# Fitting a minibinder to a greasy patch edged with charge

Leucine, isoleucine and proline offer a binder a nonpolar surface to cover, but at this site they sit beside acidic side chains and an arginine. The problem is to bury the greasy atoms without cutting the charged ones off from water or a polar partner.

The target is a Bacillus 3-oxoacyl-ACP synthase, or possibly one domain of it: MSNANMPKGRGMVKFSPFAAMPEQFAGIREIIKEKNKVTRPILTDDEKELIENMLLCSLLSEEEILITYYEDGYLLSSYMTVVDIDPPNRAIICTDAFYNKIKLQFSNIIGVK

The starting design is an 85-residue minibinder that meets it with two helices and their connecting loop: SEEEQEEIEKELRKAKRLLHYVLEMLEHRDEPGGGFTPSMRDMMLENAWDMLTVGKANVGDDKEALKLIEEVEELFPEVDEAMAQ

Folding the sequences together gives this model.
Amino acid sequence: MSNANMPKGRGMVKFSPFAAMPEQFAGIREIIKEKNKVTRPILTDDEKELIENMLLCSLLSEEEILITYYEDGYLLSSYMTVVDIDPPNRAIICTDAFYNKIKLQFSNIIGVK
Amino acid sequence: SEEEQEEIEKELRKAKRLLHYVLEMLEHRDEPGGGFTPSMRDMMLENAWDMLTVGKANVGDDKEALKLIEEVEELFPEVDEAMAQ
Repeated sequence: MSNANMPKGRGMVKFSPFAAMPEQFAGIREIIKEKNKVTRPILTDDEKELIENMLLCSLLSEEEILITYYEDGYLLSSYMTVVDIDPPNRAIICTDAFYNKIKLQFSNIIGVK
Repeated sequence: SEEEQEEIEKELRKAKRLLHYVLEMLEHRDEPGGGFTPSMRDMMLENAWDMLTVGKANVGDDKEALKLIEEVEELFPEVDEAMAQ
């Protein structure tokens, strides 16, 4: 159906007829962001245990560690110190270098260094 | 010395904190969902036992720590045997 003529401007246009409109540029950025998302990594039980060990070590030694976590399609990394654990909710509470408190679900933690 | 006393009190607080986490894990051990493994509970217990030297009778007369140990032993009766190995 409706293949008779390629729609004008579809993929073949050097410029958008919207020329310099901020909304058009924001839409392109949204498409690029969506293409850069990754799927959630799957961890083995051994990897989960290693993560737990390092989180506990940070809590007990008050030492900063590099936590990599999955958030909304992206892997993010930040140096944090674990300051509390919330076992019923399967979460940890951390502080970053700016003293912000960050609560992370354990299932979103992909790696620690 | 005062530095040694502060360090002992800090370790006692850490051990009691670990025992509280362990009790919460034991109470919720049958609930579905991901998260912490039994290995985390065991690591917390091992650290708490070492800090308190529970098998070495170094808890003294800290009533809160003794109560926490009794509660752990109630929910995990084999804990002394498990920690001895």

All structures and binding outcomes here are predictions, with no measurements behind them. Each mutant is made from the running best and compared with it, and its mutations carry forward only if it takes that place.

## The two helices and their loop

The first mutant changes Arg17 to Lys in helix 1 and Met40 to Phe in helix 2. Predicted binding is stronger, and this becomes the running best. Lys17 keeps a hydrogen bond to the backbone of target Val83 but loses the salt bridge to target Asp84. Phe40 rests against target Glu52, as methionine does, and also reaches Ile85. That extra nonpolar contact plausibly explains the gain, though the two mutations are not separated.

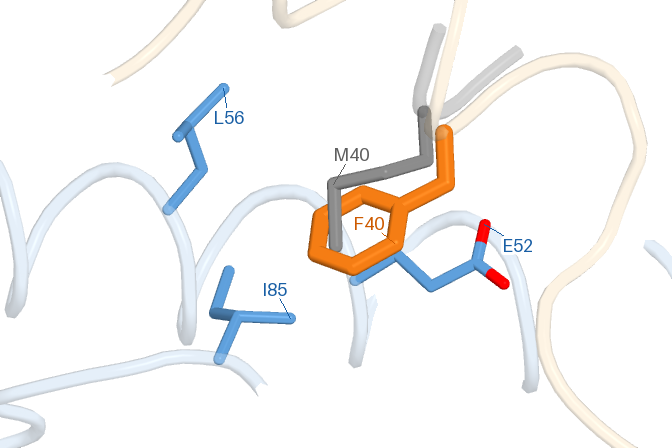
Met40 to Phe, with the old side chain gray, the new one orange, and target Glu52, Leu56 and Ile85 blue. Throughout, dashed lines are the polar contacts of just the one model drawn; the text goes by what most predictions agree on, which may be fewer bonds.

Leu18 to Arg, Glu24 to Phe and Met25 to Gln, all in helix 1, make predicted binding far weaker. In the running best, Leu18 covers target Leu60, while the other two lie against target Pro87, with Glu24 also reaching Pro88. The mutant cannot be placed reliably, so harm from making two greasy contacts polar is only an inference.

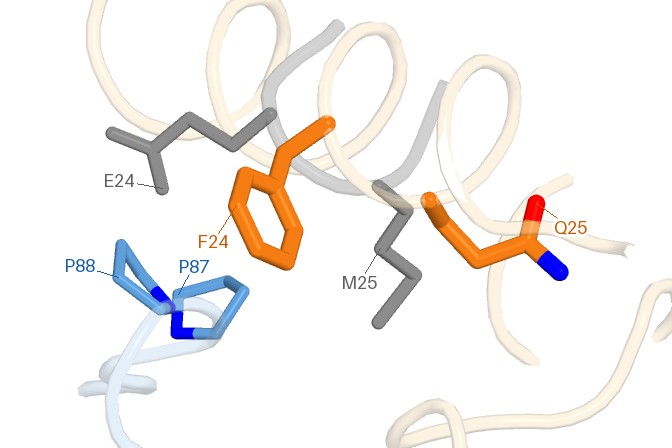
Glu24 to Phe and Met25 to Gln beside target Pro87 and Pro88.

Gly35 to Phe in the loop, with Met44 to Glu in helix 2, is strongly disfavored by the calculation. Again no dependable bound arrangement emerges. Gly35 only grazes the target, whereas Met44 lies on target Leu56 and Ile85. A carboxylate would probably be costly to bury there, and the new ring may also disturb the loop.

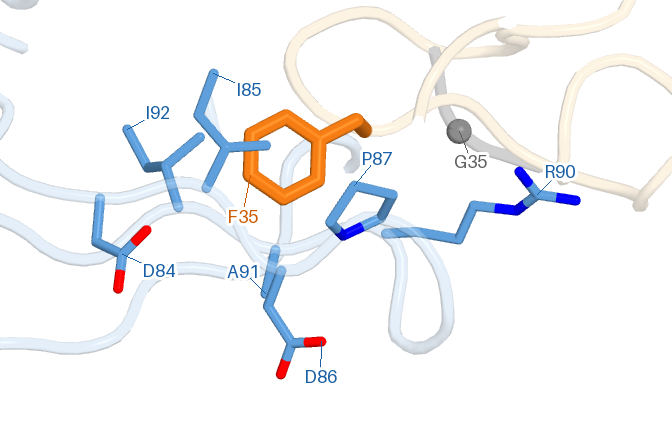
Gly35 to Phe, laid onto the earlier design's pose, near target Ile85, Pro87, Arg90 and Ile92.

## The loop between target Glu52 and Arg90

With Leu18 to Phe, Phe36 to Tyr and Met51 to Ala, predicted affinity decreases. The loop's Phe36 nestles among target Ile85, Arg90, Ala91, Ile92 and Phe106; tyrosine retains only Arg90 and Phe106. Ala51 in helix 2 gives up target Leu60. Phe18 spreads from that leucine onto target Leu56 and Leu59, but helix 1 loses hydrogen bonds to the target backbone.

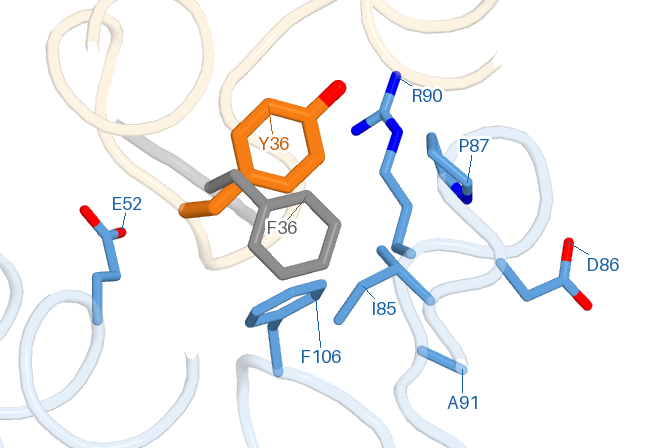
Phe36 to Tyr among target Ile85, Arg90, Ala91 and Phe106.

Pairing Phe36 to Tyr with Thr37 to Arg leaves predicted binding about the same. Tyr36 touches only target Arg90, while Arg37 replaces threonine's hydrogen bonds to target Glu52 with a salt bridge. Either the new contacts offset a cost of tyrosine, or the previous mutant suffers mainly from its other mutations.

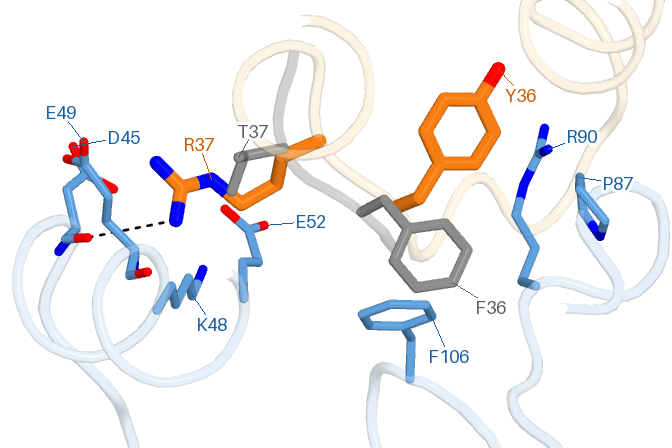
Phe36 to Tyr and Thr37 to Arg, with target Lys48, Glu52, Arg90 and Phe106.

The combination of Glu24 to Leu, Gly34 to Asp and Thr37 to Lys is predicted to be harmless but no help, so the running best stands. Leu24 covers the same target prolines as glutamate, and Asp34 makes a backbone hydrogen bond to target Arg90. Lys37 exchanges the hydrogen bonds to target Glu52 for a salt bridge with target Asp45. This acidic edge seems to accept several kinds of polar partner.

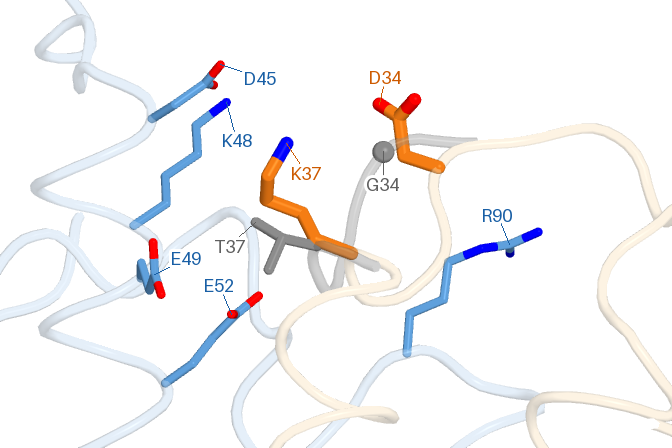
Thr37 to Lys and Gly34 to Asp near target Asp45, Glu52 and Arg90.

The modelled interaction gets weaker with Glu24 to Gln and Phe40 to Met. Gln24 still lies on target Pro87 and Pro88. Met40 stays against target Glu52, adding a backbone hydrogen bond, but no longer reaches Ile85. Losing the ring is the likelier cause.

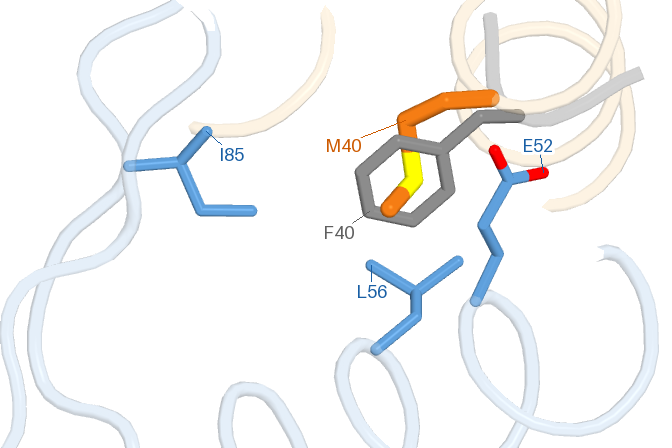
Phe40 to Met beside target Glu52, Leu56 and Ile85.

Two loop mutations, Pro32 to Glu and Thr37 to Ile, are together favored by the calculation and join the running best. Pro32 has no lasting target contact, whereas Glu32 forms a backbone hydrogen bond to target Arg90. Ile37 loses threonine's contacts, but binder Ser39 picks up a hydrogen bond to target Glu52. Removing proline's constraint may let the loop settle more comfortably, although binder Phe36 loses some packing.

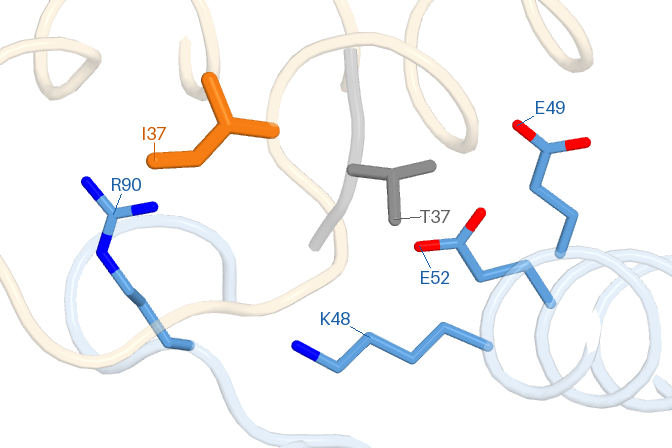
Thr37 to Ile, with target Lys48, Glu49, Glu52 and Arg90.

Next come Lys17 to Arg, Ile37 to Thr and Trp49 to Tyr. Predicted affinity increases, and all three carry forward. Arg17 recovers its hydrogen bond to the backbone of target Val83 and its salt bridge with Asp84. Thr37 again hydrogen bonds to target Glu52, and binder Glu31 gains a salt bridge with target Arg90. These polar links probably account for the gain, since binder position 49, in helix 2, makes no steady target contact with either ring.

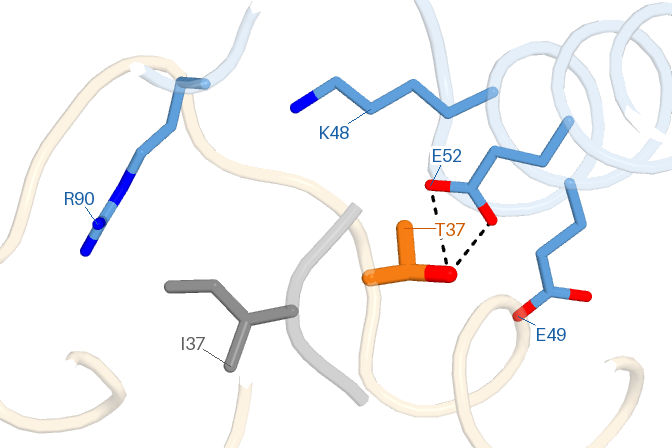
Ile37 to Thr, with target Lys48, Glu49, Glu52 and Arg90.

## The rings around target Ile85 and Pro88

Tyr21 to Trp, Ser39 to His and Phe40 to Glu make the modelled interaction far weaker. Glu40 puts a negative charge beside target Glu52, and His39 loses serine's contact with target Glu49. Trp21 keeps a hydrogen bond to target Asp84 but loses the one to the Ile85 backbone. The binder shifts and sheds contacts with target Arg90. Charge repulsion is a likely contributor, though the bulkier ring in helix 1 may matter too.

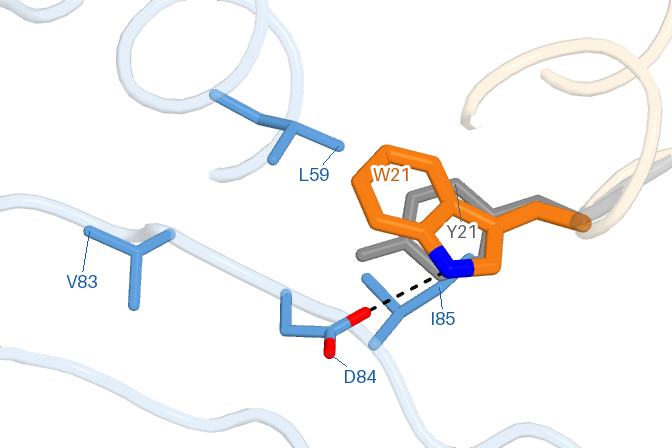
Tyr21 to Trp, with the old binder laid onto the new pose, near target Leu59, Val83, Asp84 and Ile85.

Predicted binding is weaker for Glu31 to Ser, Phe36 to His and Phe40 to Ile. Ser31 lets go of target Arg90, although binder Glu32 takes over the salt bridge. His36, smaller and more polar than phenylalanine, merely brushes that arginine, and Ile40 trades target Ile85 for Phe106. Poorer coverage of the nonpolar patch is a reasonable explanation.

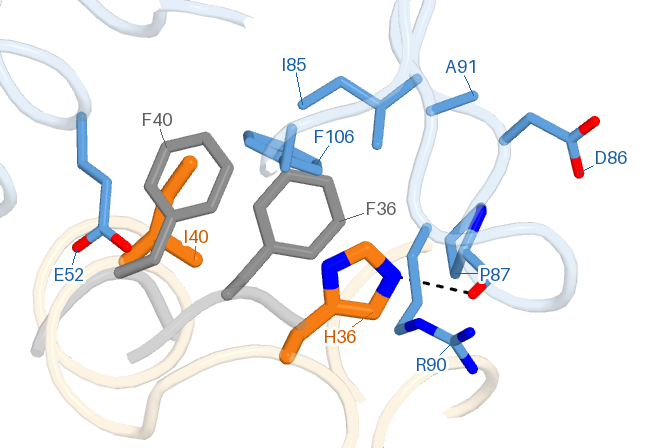
Phe36 to His and Phe40 to Ile among target Glu52, Ile85, Arg90 and Phe106.

Changing His28 to Asp, Thr37 to Ile and Met44 to Leu is predicted to be harmful. In helix 1, Asp28 loses histidine's backbone hydrogen bond to target Arg90 and most of its contact with Pro88. Ile37 forfeits the hydrogen bonds to target Glu52, while Leu44 still covers target Leu56. Because Ile37 also appears in a favored mutant, it cannot simply be assigned the blame.

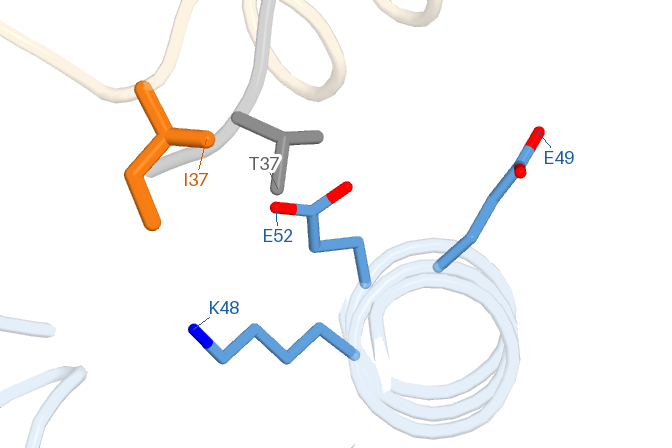
Thr37 to Ile beside target Lys48, Glu49 and Glu52.

Gly35 to Tyr with Phe36 to Trp is disfavored by the calculation. Tyr35 gains contacts with target Leu43, Lys48, Phe106 and Ser107. Trp36 gives up target Ala91 and Ile92 but reaches Pro87 and hydrogen bonds to its backbone. The contacts do not readily explain the result; perhaps the loop needs glycine's flexibility.

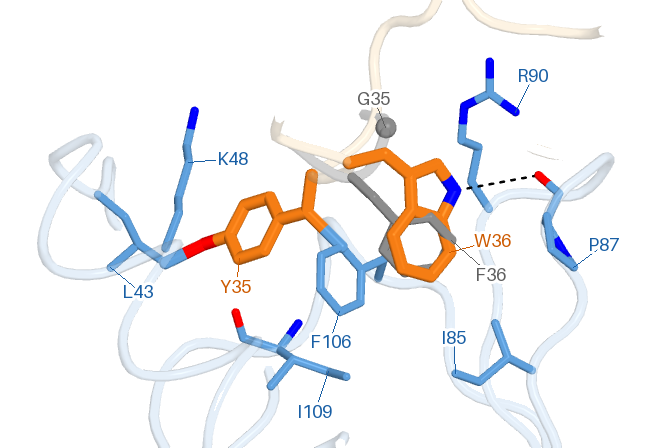
Phe36 to Trp and Gly35 to Tyr, with target Leu43, Lys48, Ile85, Pro87 and Phe106.

## Helix 2 along target Glu52, Leu56 and Leu60

Glu24 to Gln and Phe40 to Met return, now on the current running best, and predicted affinity again decreases. Gln24 preserves the proline contacts, while Met40 touches target Glu52 and Leu56 in place of Glu52 and Ile85. A flexible chain seems a poor substitute for the broad, rigid ring.

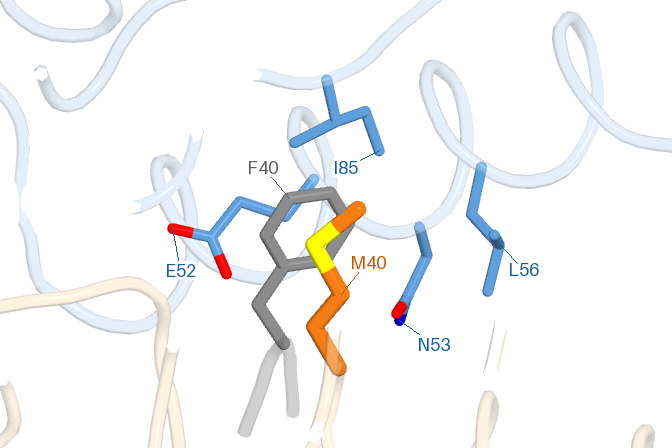
Phe40 to Met near target Glu52, Asn53, Leu56 and Ile85.

When Lys10 to Arg accompanies Phe40 to Met, the modelled interaction gets weaker. Met40 makes the same exchange of target Ile85 for Leu56. In helix 1, Arg10 keeps lysine's charge but not its salt bridge with target Glu62, so either mutation could contribute.

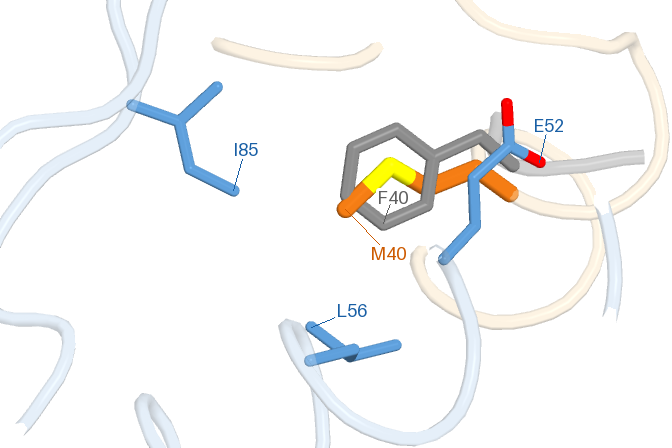
Phe40 to Met facing target Glu52, Leu56 and Ile85.

Arg17 to Val and Asn47 to Glu leave predicted affinity essentially unchanged, and neither is kept. Glu47 lies on target Leu60 just as asparagine does. Val17 loses the links to target Val83 and Asp84, which suggests that these are dispensable and that Arg17 may contribute little to the earlier gain.

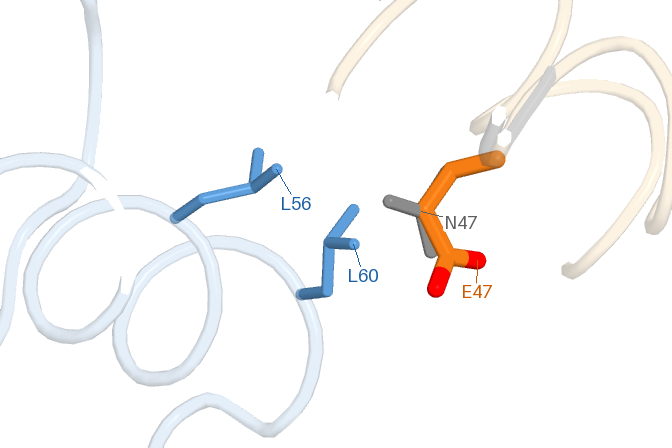
Asn47 to Glu beside target Leu56 and Leu60.

For Phe40 to Met with Met44 to Ser, predicted binding is weaker. The short Ser44 scarcely reaches target Leu56, and binder Tyr21 loses its hydrogen bond to the backbone of target Ile85. Met40 does touch Ile85 here, along with target Glu52 and Leu56, so that contact alone is apparently not enough.

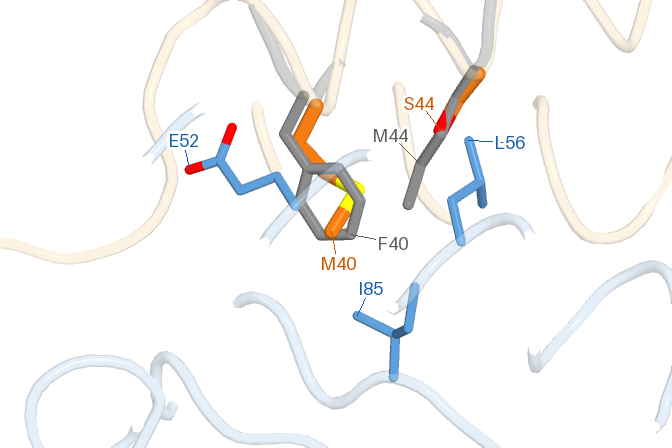
Phe40 to Met and Met44 to Ser, with target Glu52, Leu56 and Ile85.

## The whole interface

The overall best differs from the start by Pro32 to Glu, Met40 to Phe and Trp49 to Tyr. Its predicted binding is far stronger, and its interface is modelled with confidence.

Its sequence is: SEEEQEEIEKELRKAKRLLHYVLEMLEHRDEEGGGFTPSFRDMMLENAYDMLTVGKANVGDDKEALKLIEEVEELFPEVDEAMAQ

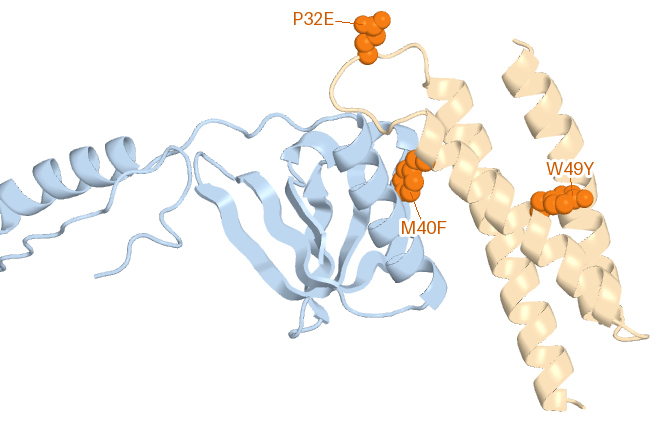
The final complex, with the target pale blue, the binder pale orange, and side chains that differ from the start as orange spheres.

The predictions favor a nonpolar center, with binder Phe36 among target Ile85, Ile92 and Phe106, and binder Phe40 spanning target Glu52 and Ile85. Position 40 has the most consistent evidence: every mutant that replaces its phenylalanine fares worse, though always alongside other mutations. Tyrosine at 36 is tolerated in one pairing, while histidine and tryptophan appear only in disfavored mutants. Greasy side chains at binder positions 18, 25, 44 and 51 cover target Leu56, Leu60 and Pro87.

Around that center, the favored design offers polar partners: Tyr21 for target Asp84, His28 and Glu31 for target Arg90, and Thr37 for target Glu52. Binder positions 17, 24, 37 and 47 appear to allow some variety. The calculations argue against acidic side chains at 40 or 44, bulky rings in place of Gly35, and small or polar replacements for the residues that cover the target's greasy surface.